Designing a minibinder for a Sporomusa Dna2/Cas4 domain-containing protein

A tyrosine stands on one of the target's helices with isoleucines nearby, offering a broad, largely nonpolar surface. The target is a Dna2/Cas4 domain-containing protein from Sporomusa, possibly just one domain of it, and the binder is an 85-residue minibinder. Every structure and outcome here is a computer prediction of the interface, with no laboratory measurement behind it.

Target sequence: MLLLLGCVLAFVFYYWFHSRRTANLSVYLTDHYMRINEPIPICGAPDAVWIDRNGVLIVGDYKSRMSGQVQDSDIIQLSVYKVLLEHTQRRTVSNKGYLHFKNGRRVCVKLLAEKEIIAIYKQYQKIINGELKARCTNQNGYCQYCSYLDIC

Starting binder: RLYAYFGNLDLPPKGGSSSRFLFLAYIDENGNVLFVLLGELTLDGKIEIKKEYFPSKKVKNPEKAYKELKKFAEKLEKELNKRFR

Predicted starting complex, target first:
Amino acid sequence: MLLLLGCVLAFVFYYWFHSRRTANLSVYLTDHYMRINEPIPICGAPDAVWIDRNGVLIVGDYKSRMSGQVQDSDIIQLSVYKVLLEHTQRRTVSNKGYLHFKNGRRVCVKLLAEKEIIAIYKQYQKIINGELKARCTNQNGYCQYCSYLDIC
Amino acid sequence: RLYAYFGNLDLPPKGGSSSRFLFLAYIDENGNVLFVLLGELTLDGKIEIKKEYFPSKKVKNPEKAYKELKKFAEKLEKELNKRFR
């Protein structure tokens, strides 16, 4: 009698615990444009944002490729979405995001910190500033706005 | 003020590891796209510009500009993927 009751309670707790883990996400935003000025001037529109029971936001993106292979550019893109959400939604955003591949696979990835995104942005800023200087010193004509000849 | 739009291209991996292509557009406050950079992260973590695009189409609304950038990225992605087949 007592042993049977203990087994039933353990089983009920297992189902309850497992059910809570698998069923607690709802849609928060889809294809929502966001723009911030601080810490860096960035914008974007995540494909999907979910919210869990604790109010934590989770970013996702849909990829057109069949492979479930994660690319560095995928992580950077999701991490920018995380930064945008943190500054626009005033909610905690998960440091894990989801990639949905065309083959039906869903892959969970760890996202970059805000400081790492700022560093990437500053690297682009440095390149752009150098390219603008190079363009100003290049020959005129129909290529005057090109920093590199392969566009002209 | 200029805003950086971060995207990526869904291309097969090249030399080393995962795809390193970044799609970065600069958009003004009115939604005009000034230029688009296709960059590649090198193995040492630096960014190397592979191509620049200067859109001729003006978009008067920042919220519509990202949709045009998504369409442009998808078109470019399809075009480049054909060249790898």

That tyrosine is the target's Tyr124, and the starting binder covers it with leucines and an isoleucine. The binder's first strand pairs with the target's backbone at Pro41 and Cys43, and its helix lies over the target's Tyr33. Substitutions always refer to the binder. Each variant is compared with the parent, the best design so far.

The combination L11W, I49R, E52A and K67N is a large predicted loss for binding. In the parent, the binder's Ile49 rests against the target's Ile127, and its Glu52 forms a salt bridge with the target's Arg135. Arginine puts charge into the former contact and alanine cannot make the latter. Either could hurt, but the variant has no reliable placement and the substitutions cannot be judged separately.

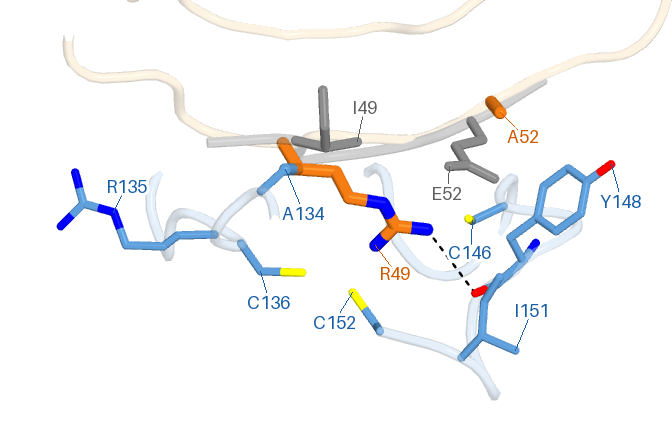
I49R and E52A near the target's Ala134, Arg135 and Tyr148, with old side chains gray, new ones orange and target residues blue. These views use one predicted model apiece and draw its polar contacts as dashes; the discussion ignores those that don't recur across predictions.

With I47L, in the fourth strand, the binder is predicted to bind much more strongly than the parent. Isoleucine touches the target's Gln123, Tyr124 and Ile127, with a backbone hydrogen bond to Gln123, whereas leucine keeps only Tyr124. Elsewhere, the binder's Leu2, Phe6 and Tyr26 gain the target's Tyr148, Ile76 and Leu149, respectively. Leucine branches farther from the backbone, which may let the whole sheet settle better. This variant becomes the parent.

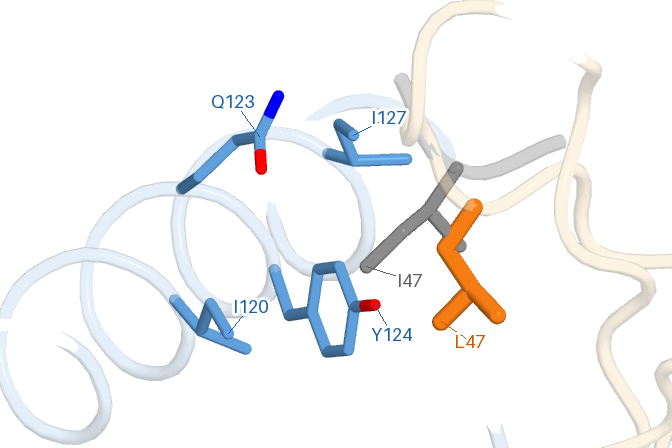
I47L beside the target's Ile120, Gln123, Tyr124 and Ile127.

Applied to this parent, L34V strongly disfavors predicted binding. The binder's Leu34, in the third strand, leans on the target's Tyr148, and with valine no dependable complex emerges. Shorter reach is a possible cause, though the contacts do not establish it.

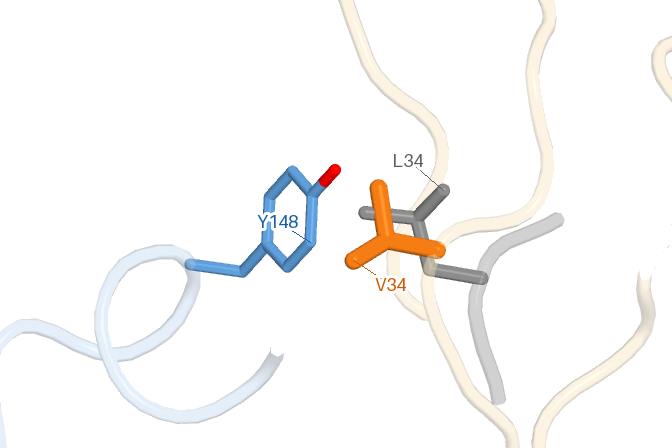
L34V laid onto the parent's pose, beside the target's Tyr148.

I49L is a large loss for modelled binding. The fourth-strand side chain moves from the target's Glu131 to Ala134, and the binder shifts, giving up contacts with the target's Tyr148 and Leu149 while reaching Tyr142. The same isomer swap thus goes opposite ways two residues apart, suggesting that local shape matters beyond hydrophobicity.

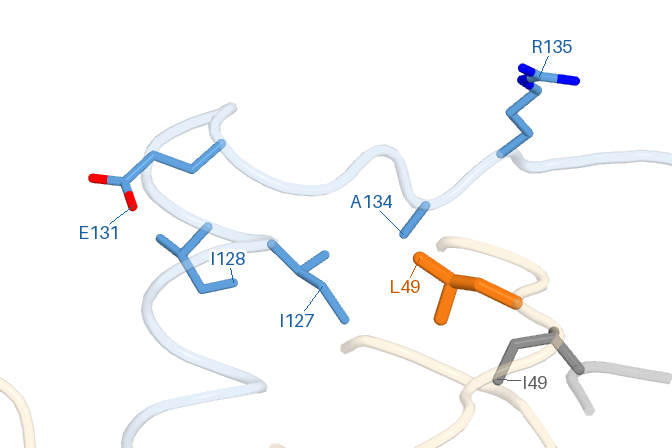
I49L among the target's Ile127, Ile128, Glu131, Ala134 and Arg135.

A variant carrying R1E and E52K is expected to bind more weakly than the parent. At the binder's N-terminus, glutamate keeps contact with the target's Pro41 but loses arginine's hydrogen bonds to Asn37. The binder's Lys52 trades the salt bridge with the target's Arg135 for one with Glu131. The binder also moves off the target's Tyr148 and Leu149, and the new charge pair apparently does not compensate.

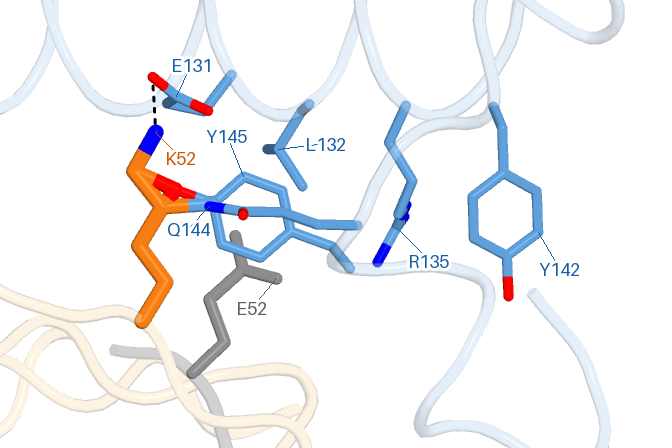
E52K near the target's Glu131, Leu132 and Arg135.

Together, L24K and K70V sharply disfavor binding in the prediction. Lys70, on the binder's helix, forms salt bridges with the target's Asp31 and Asp47, which valine cannot do. Lysine at binder position 24 brings charge to a spot that skims the target's Tyr124 and Ile128. Both are plausible liabilities, and the variant finds no trustworthy pose.

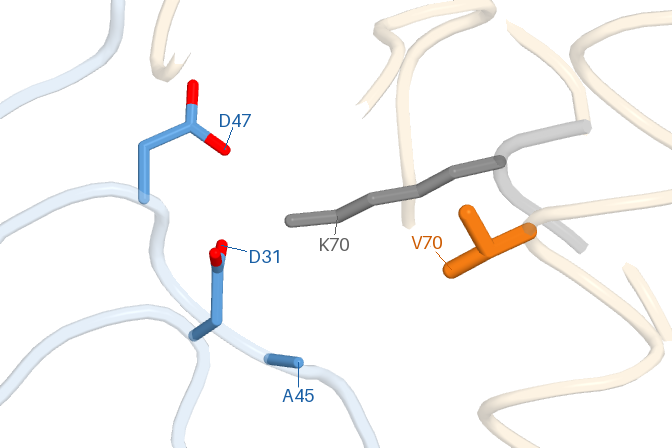
K70V facing the target's Asp31, Ala45 and Asp47.

The set Y3N, F6Y, Y26L and E29L is a large computed loss, leaving the binder's position uncertain. In the parent's first strand, Tyr3 spreads across the target's Arg35, Asn37 and Pro41 to Cys43, while Phe6 sits among the target's Ile42, Ile76, Val80, Tyr121 and Tyr124. Asparagine offers less surface, and tyrosine adds a hydroxyl to a greasy pocket. The binder's Tyr26 also loses its ring beside the target's Ile128, so no single culprit stands out.

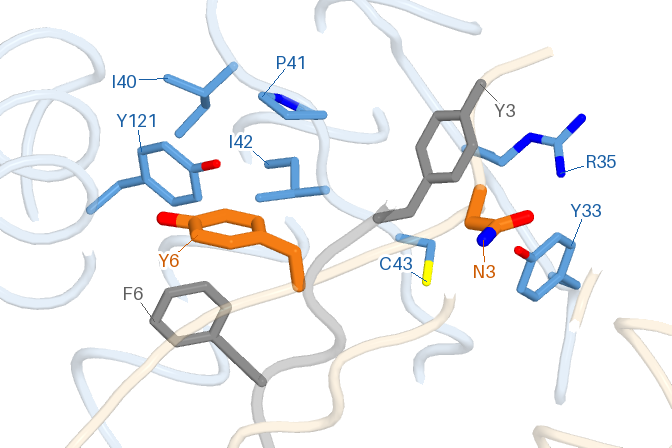
F6Y and Y3N laid onto the parent's pose, near the target's Arg35, Pro41, Ile42, Cys43 and Tyr121.

With Y3Q and L24V, the binder is predicted to bind far more weakly. Its Gln3 keeps the hydrogen bond to the target's Asn37 and adds one to the backbone of Ile36, but no longer covers Ile42 and Cys43. Its Val24 does meet the target's Tyr124, in a shifted pose. Hydrogen bonds may be a poor replacement for the ring's surface.

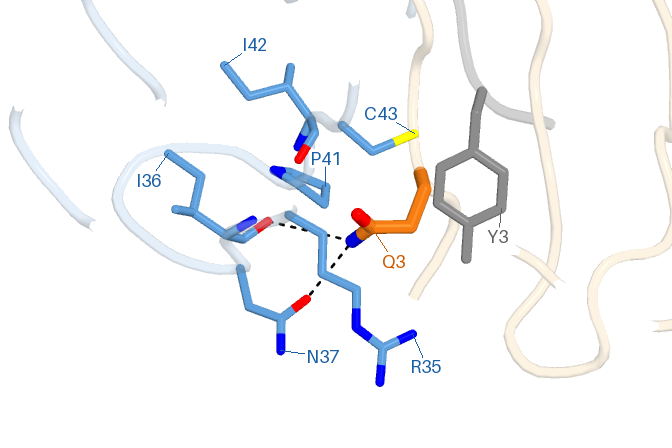
Y3Q beside the target's Arg35, Ile36, Asn37, Pro41, Ile42 and Cys43.

Combining R1A, E29Q, L37F and L41Y strongly disfavors modelled binding. The binder's Ala1 and Gln29 only graze the target's Asn37 and Arg35, where the parent makes hydrogen bonds. In the third strand, Phe37 retains the target's Ile128, while Tyr41 leaves the target's Asp72 and Ser73 for Ile76 and Ile120. The added bulk may contribute to the accompanying shift away from the target's Tyr148.

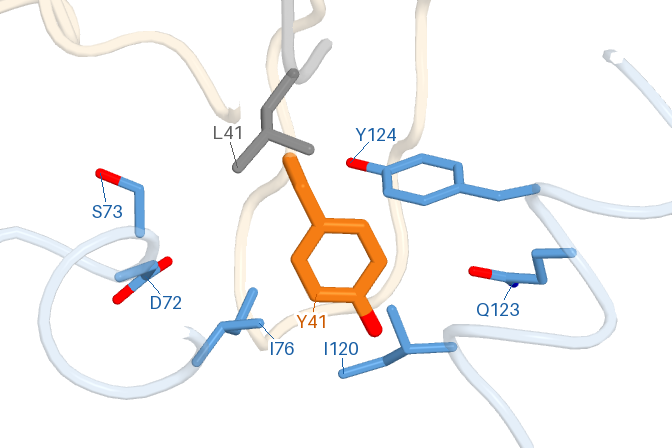
L41Y near the target's Asp72, Ser73, Ile76 and Ile120.

The group Y3G, Y5T, Y26V and L47Y is a large predicted loss. The binder gives up aromatic rings that touch the target's Pro41 to Gly44 stretch and its Ile128, and gains one where leucine fits against the target's Tyr124. Lost surface and crowding are both possible, but there is no credible pose to examine.

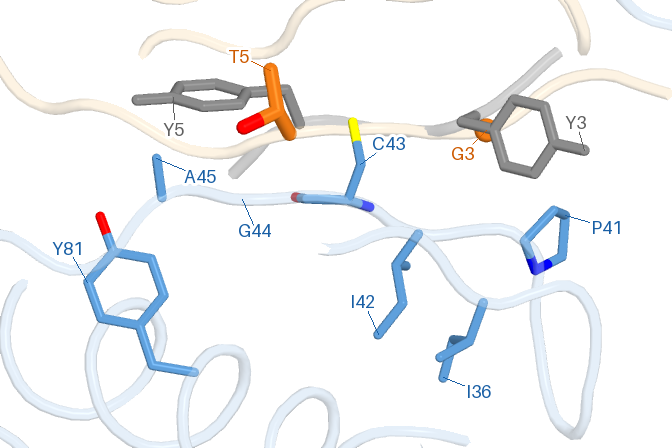
Y3G and Y5T laid onto the parent's pose, along the target's Pro41 to Ala45.

The variant with F6Y and L41G is expected to bind much more weakly, and again cannot be placed reliably. Glycine removes the side chain resting on the target's Asp72 and Ser73, and may loosen the binder's strand. F6Y has now appeared in two losses, never alone, so the case against its hydroxyl is circumstantial.

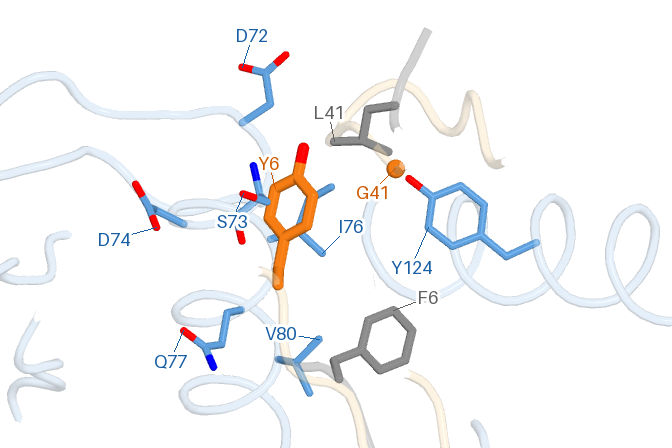
F6Y and L41G laid onto the parent's pose, near the target's Asp72, Ser73, Ile76, Val80 and Tyr124.

On its own, E52F strongly disfavors predicted binding and yields no settled complex. Phenylalanine cannot replace glutamate's salt bridge to the target's Arg135. Since the alanine and lysine variants also fall behind, albeit with other substitutions present, an acid seems to suit this position.

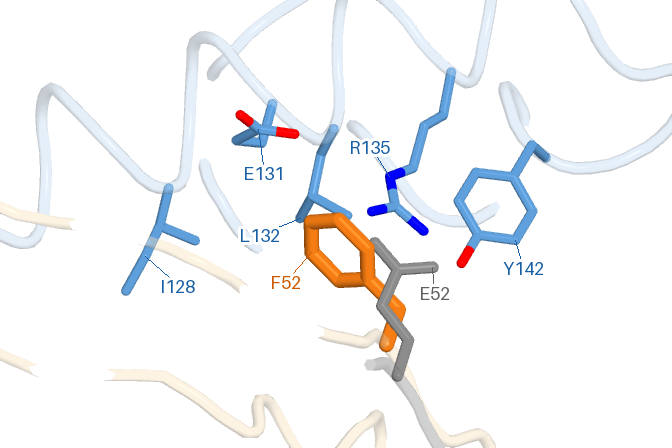
E52F laid onto the parent's pose, near the target's Glu131, Leu132 and Arg135.

The set G7Q, N8S, P13S and L34V is a gain for predicted binding. The binder's Ser8 loses asparagine's hydrogen bond to the target's Lys63, keeps those to Ser73 and Asp74, and adds a backbone bond to Gln77. Its small size may allow a closer approach to this polar patch. The binder's Gln7 only brushes the target's Gln77, and its Ser13 makes no lasting contact. Val34, so costly alone, here keeps the target's Tyr148, so its effect evidently depends on context. All four substitutions pass into the new parent.

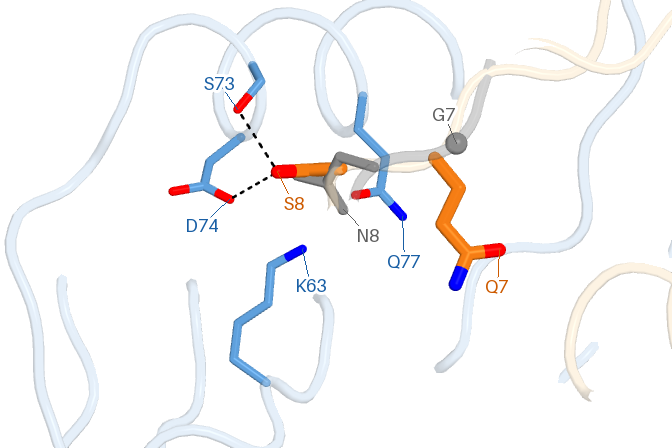
N8S and G7Q beside the target's Lys63, Ser73, Asp74 and Gln77.

With Y3L and E63Y, the binder is computed to bind far more weakly than this parent. Its Leu3 still covers the target's Pro41 to Cys43 but loses Ile36 and the hydrogen bond to Asn37. On the binder's helix, Tyr63 gains closer contact with the target's Tyr33, and the pose changes. Tyrosine at position 3 may be useful because it offers both surface and hydrogen bonding.

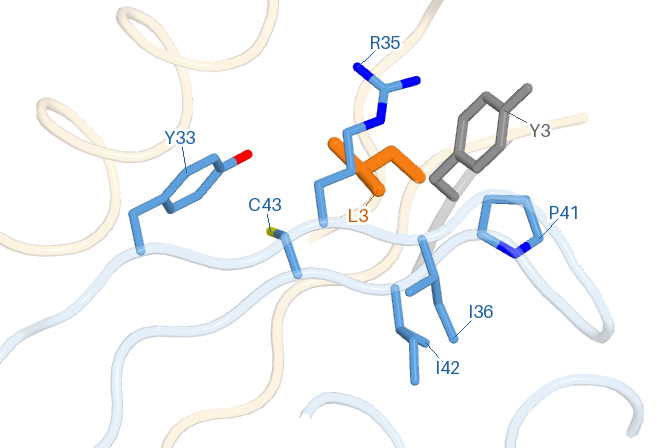
Y3L near the target's Arg35, Ile36 and Pro41 to Cys43, with the parent laid onto the new pose.

Applied together, L2K, S18N, E29Y and K67E strongly disfavor modelled binding. The binder's Lys2 leaves the target's Tyr148, its Asn18 loses serine's hydrogen bond to the target's Gln71, and its Tyr29 lies against the target's Arg35 without the former backbone bond. Binder position 67 stays clear of the target. The binder shifts, and the lost hydrogen bonds may share the blame.

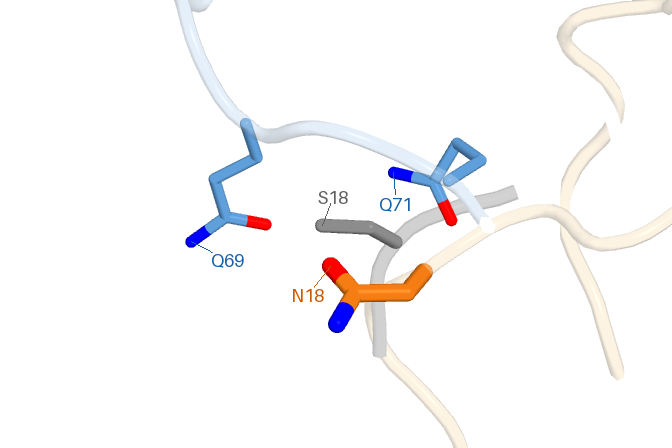
S18N beside the target's Gln69 and Gln71.

The pair L2P and F35R is a predicted gain. The binder's Pro2 also leaves the target's Tyr148, showing that this contact is dispensable. The binder's Arg35 touches the target's Leu132 as phenylalanine did, presumably through its aliphatic stem. In the shifted pose, the binder's Arg1 forms a salt bridge with the target's Glu38, Ala4 meets the target's Tyr121, and Gln7 hydrogen-bonds to the target's Gln77, although the binder's Tyr5 loses its contacts. Neither substitution can be credited alone, and both are kept.

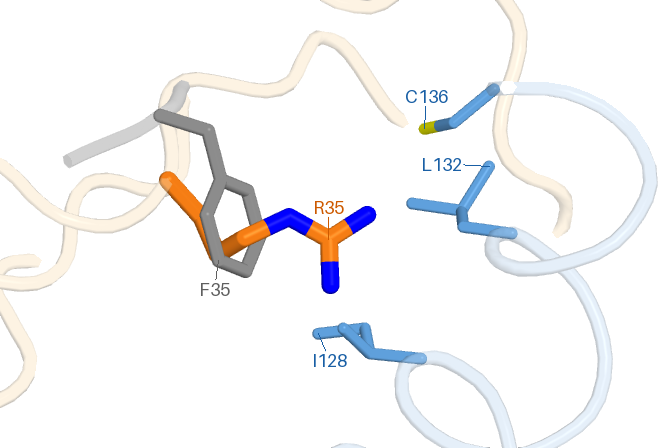
F35R near the target's Ile128, Leu132 and Cys136, with the parent laid onto the new pose.

This variant is the best overall. It carries L2P, G7Q, N8S, P13S, L34V, F35R and I47L, has a confidently modelled interface, and is predicted to bind far better than the starting design.

Final binder: RPYAYFQSLDLPSKGGSSSRFLFLAYIDENGNVVRVLLGELTLDGKLEIKKEYFPSKKVKNPEKAYKELKKFAEKLEKELNKRFR

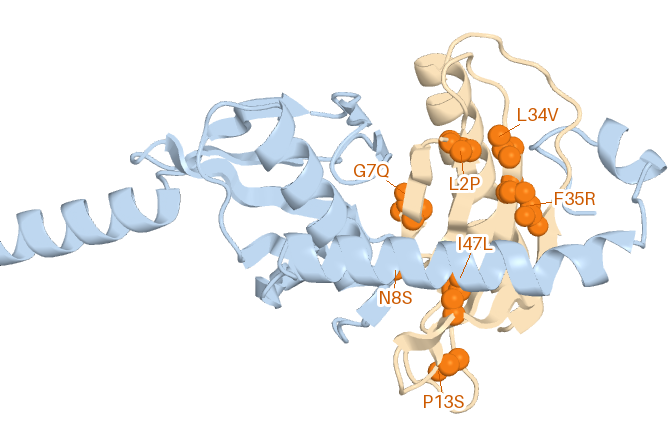
The whole final complex, with the target pale blue, the binder pale orange and side chains that differ from the start as orange spheres.

The predictions favor a binder whose first strand pairs with the target's Pro41 and Cys43, with tyrosine at position 3 covering that region. Around the target's Tyr124 they favor nonpolar side chains: Phe6, Leu22, Leu24 and especially Leu47, the only gain traced to a single substitution. The binder's Tyr26 and Leu37 extend this cover to the target's Ile128.

At the polar edges, the favored design offers Gln7 and Ser8 to the target's Ser73, Asp74 and Gln77. It also matches charges, pairing binder Arg1 with target Glu38, binder Asp10 with target Arg65, binder Arg20 with target Asp72, and binder Lys70 with target Asp31 and Asp47.

The predictions argue for keeping the binder's Ile49 and Glu52, although neither holds a steady contact in the final pose, and against shortening Leu34 in isolation. More tentatively, since these substitutions always come with others, they disfavor replacing the binder's Tyr3, adding a hydroxyl to Phe6, exchanging Leu41 for a much larger or smaller residue, and removing the charge of Lys70.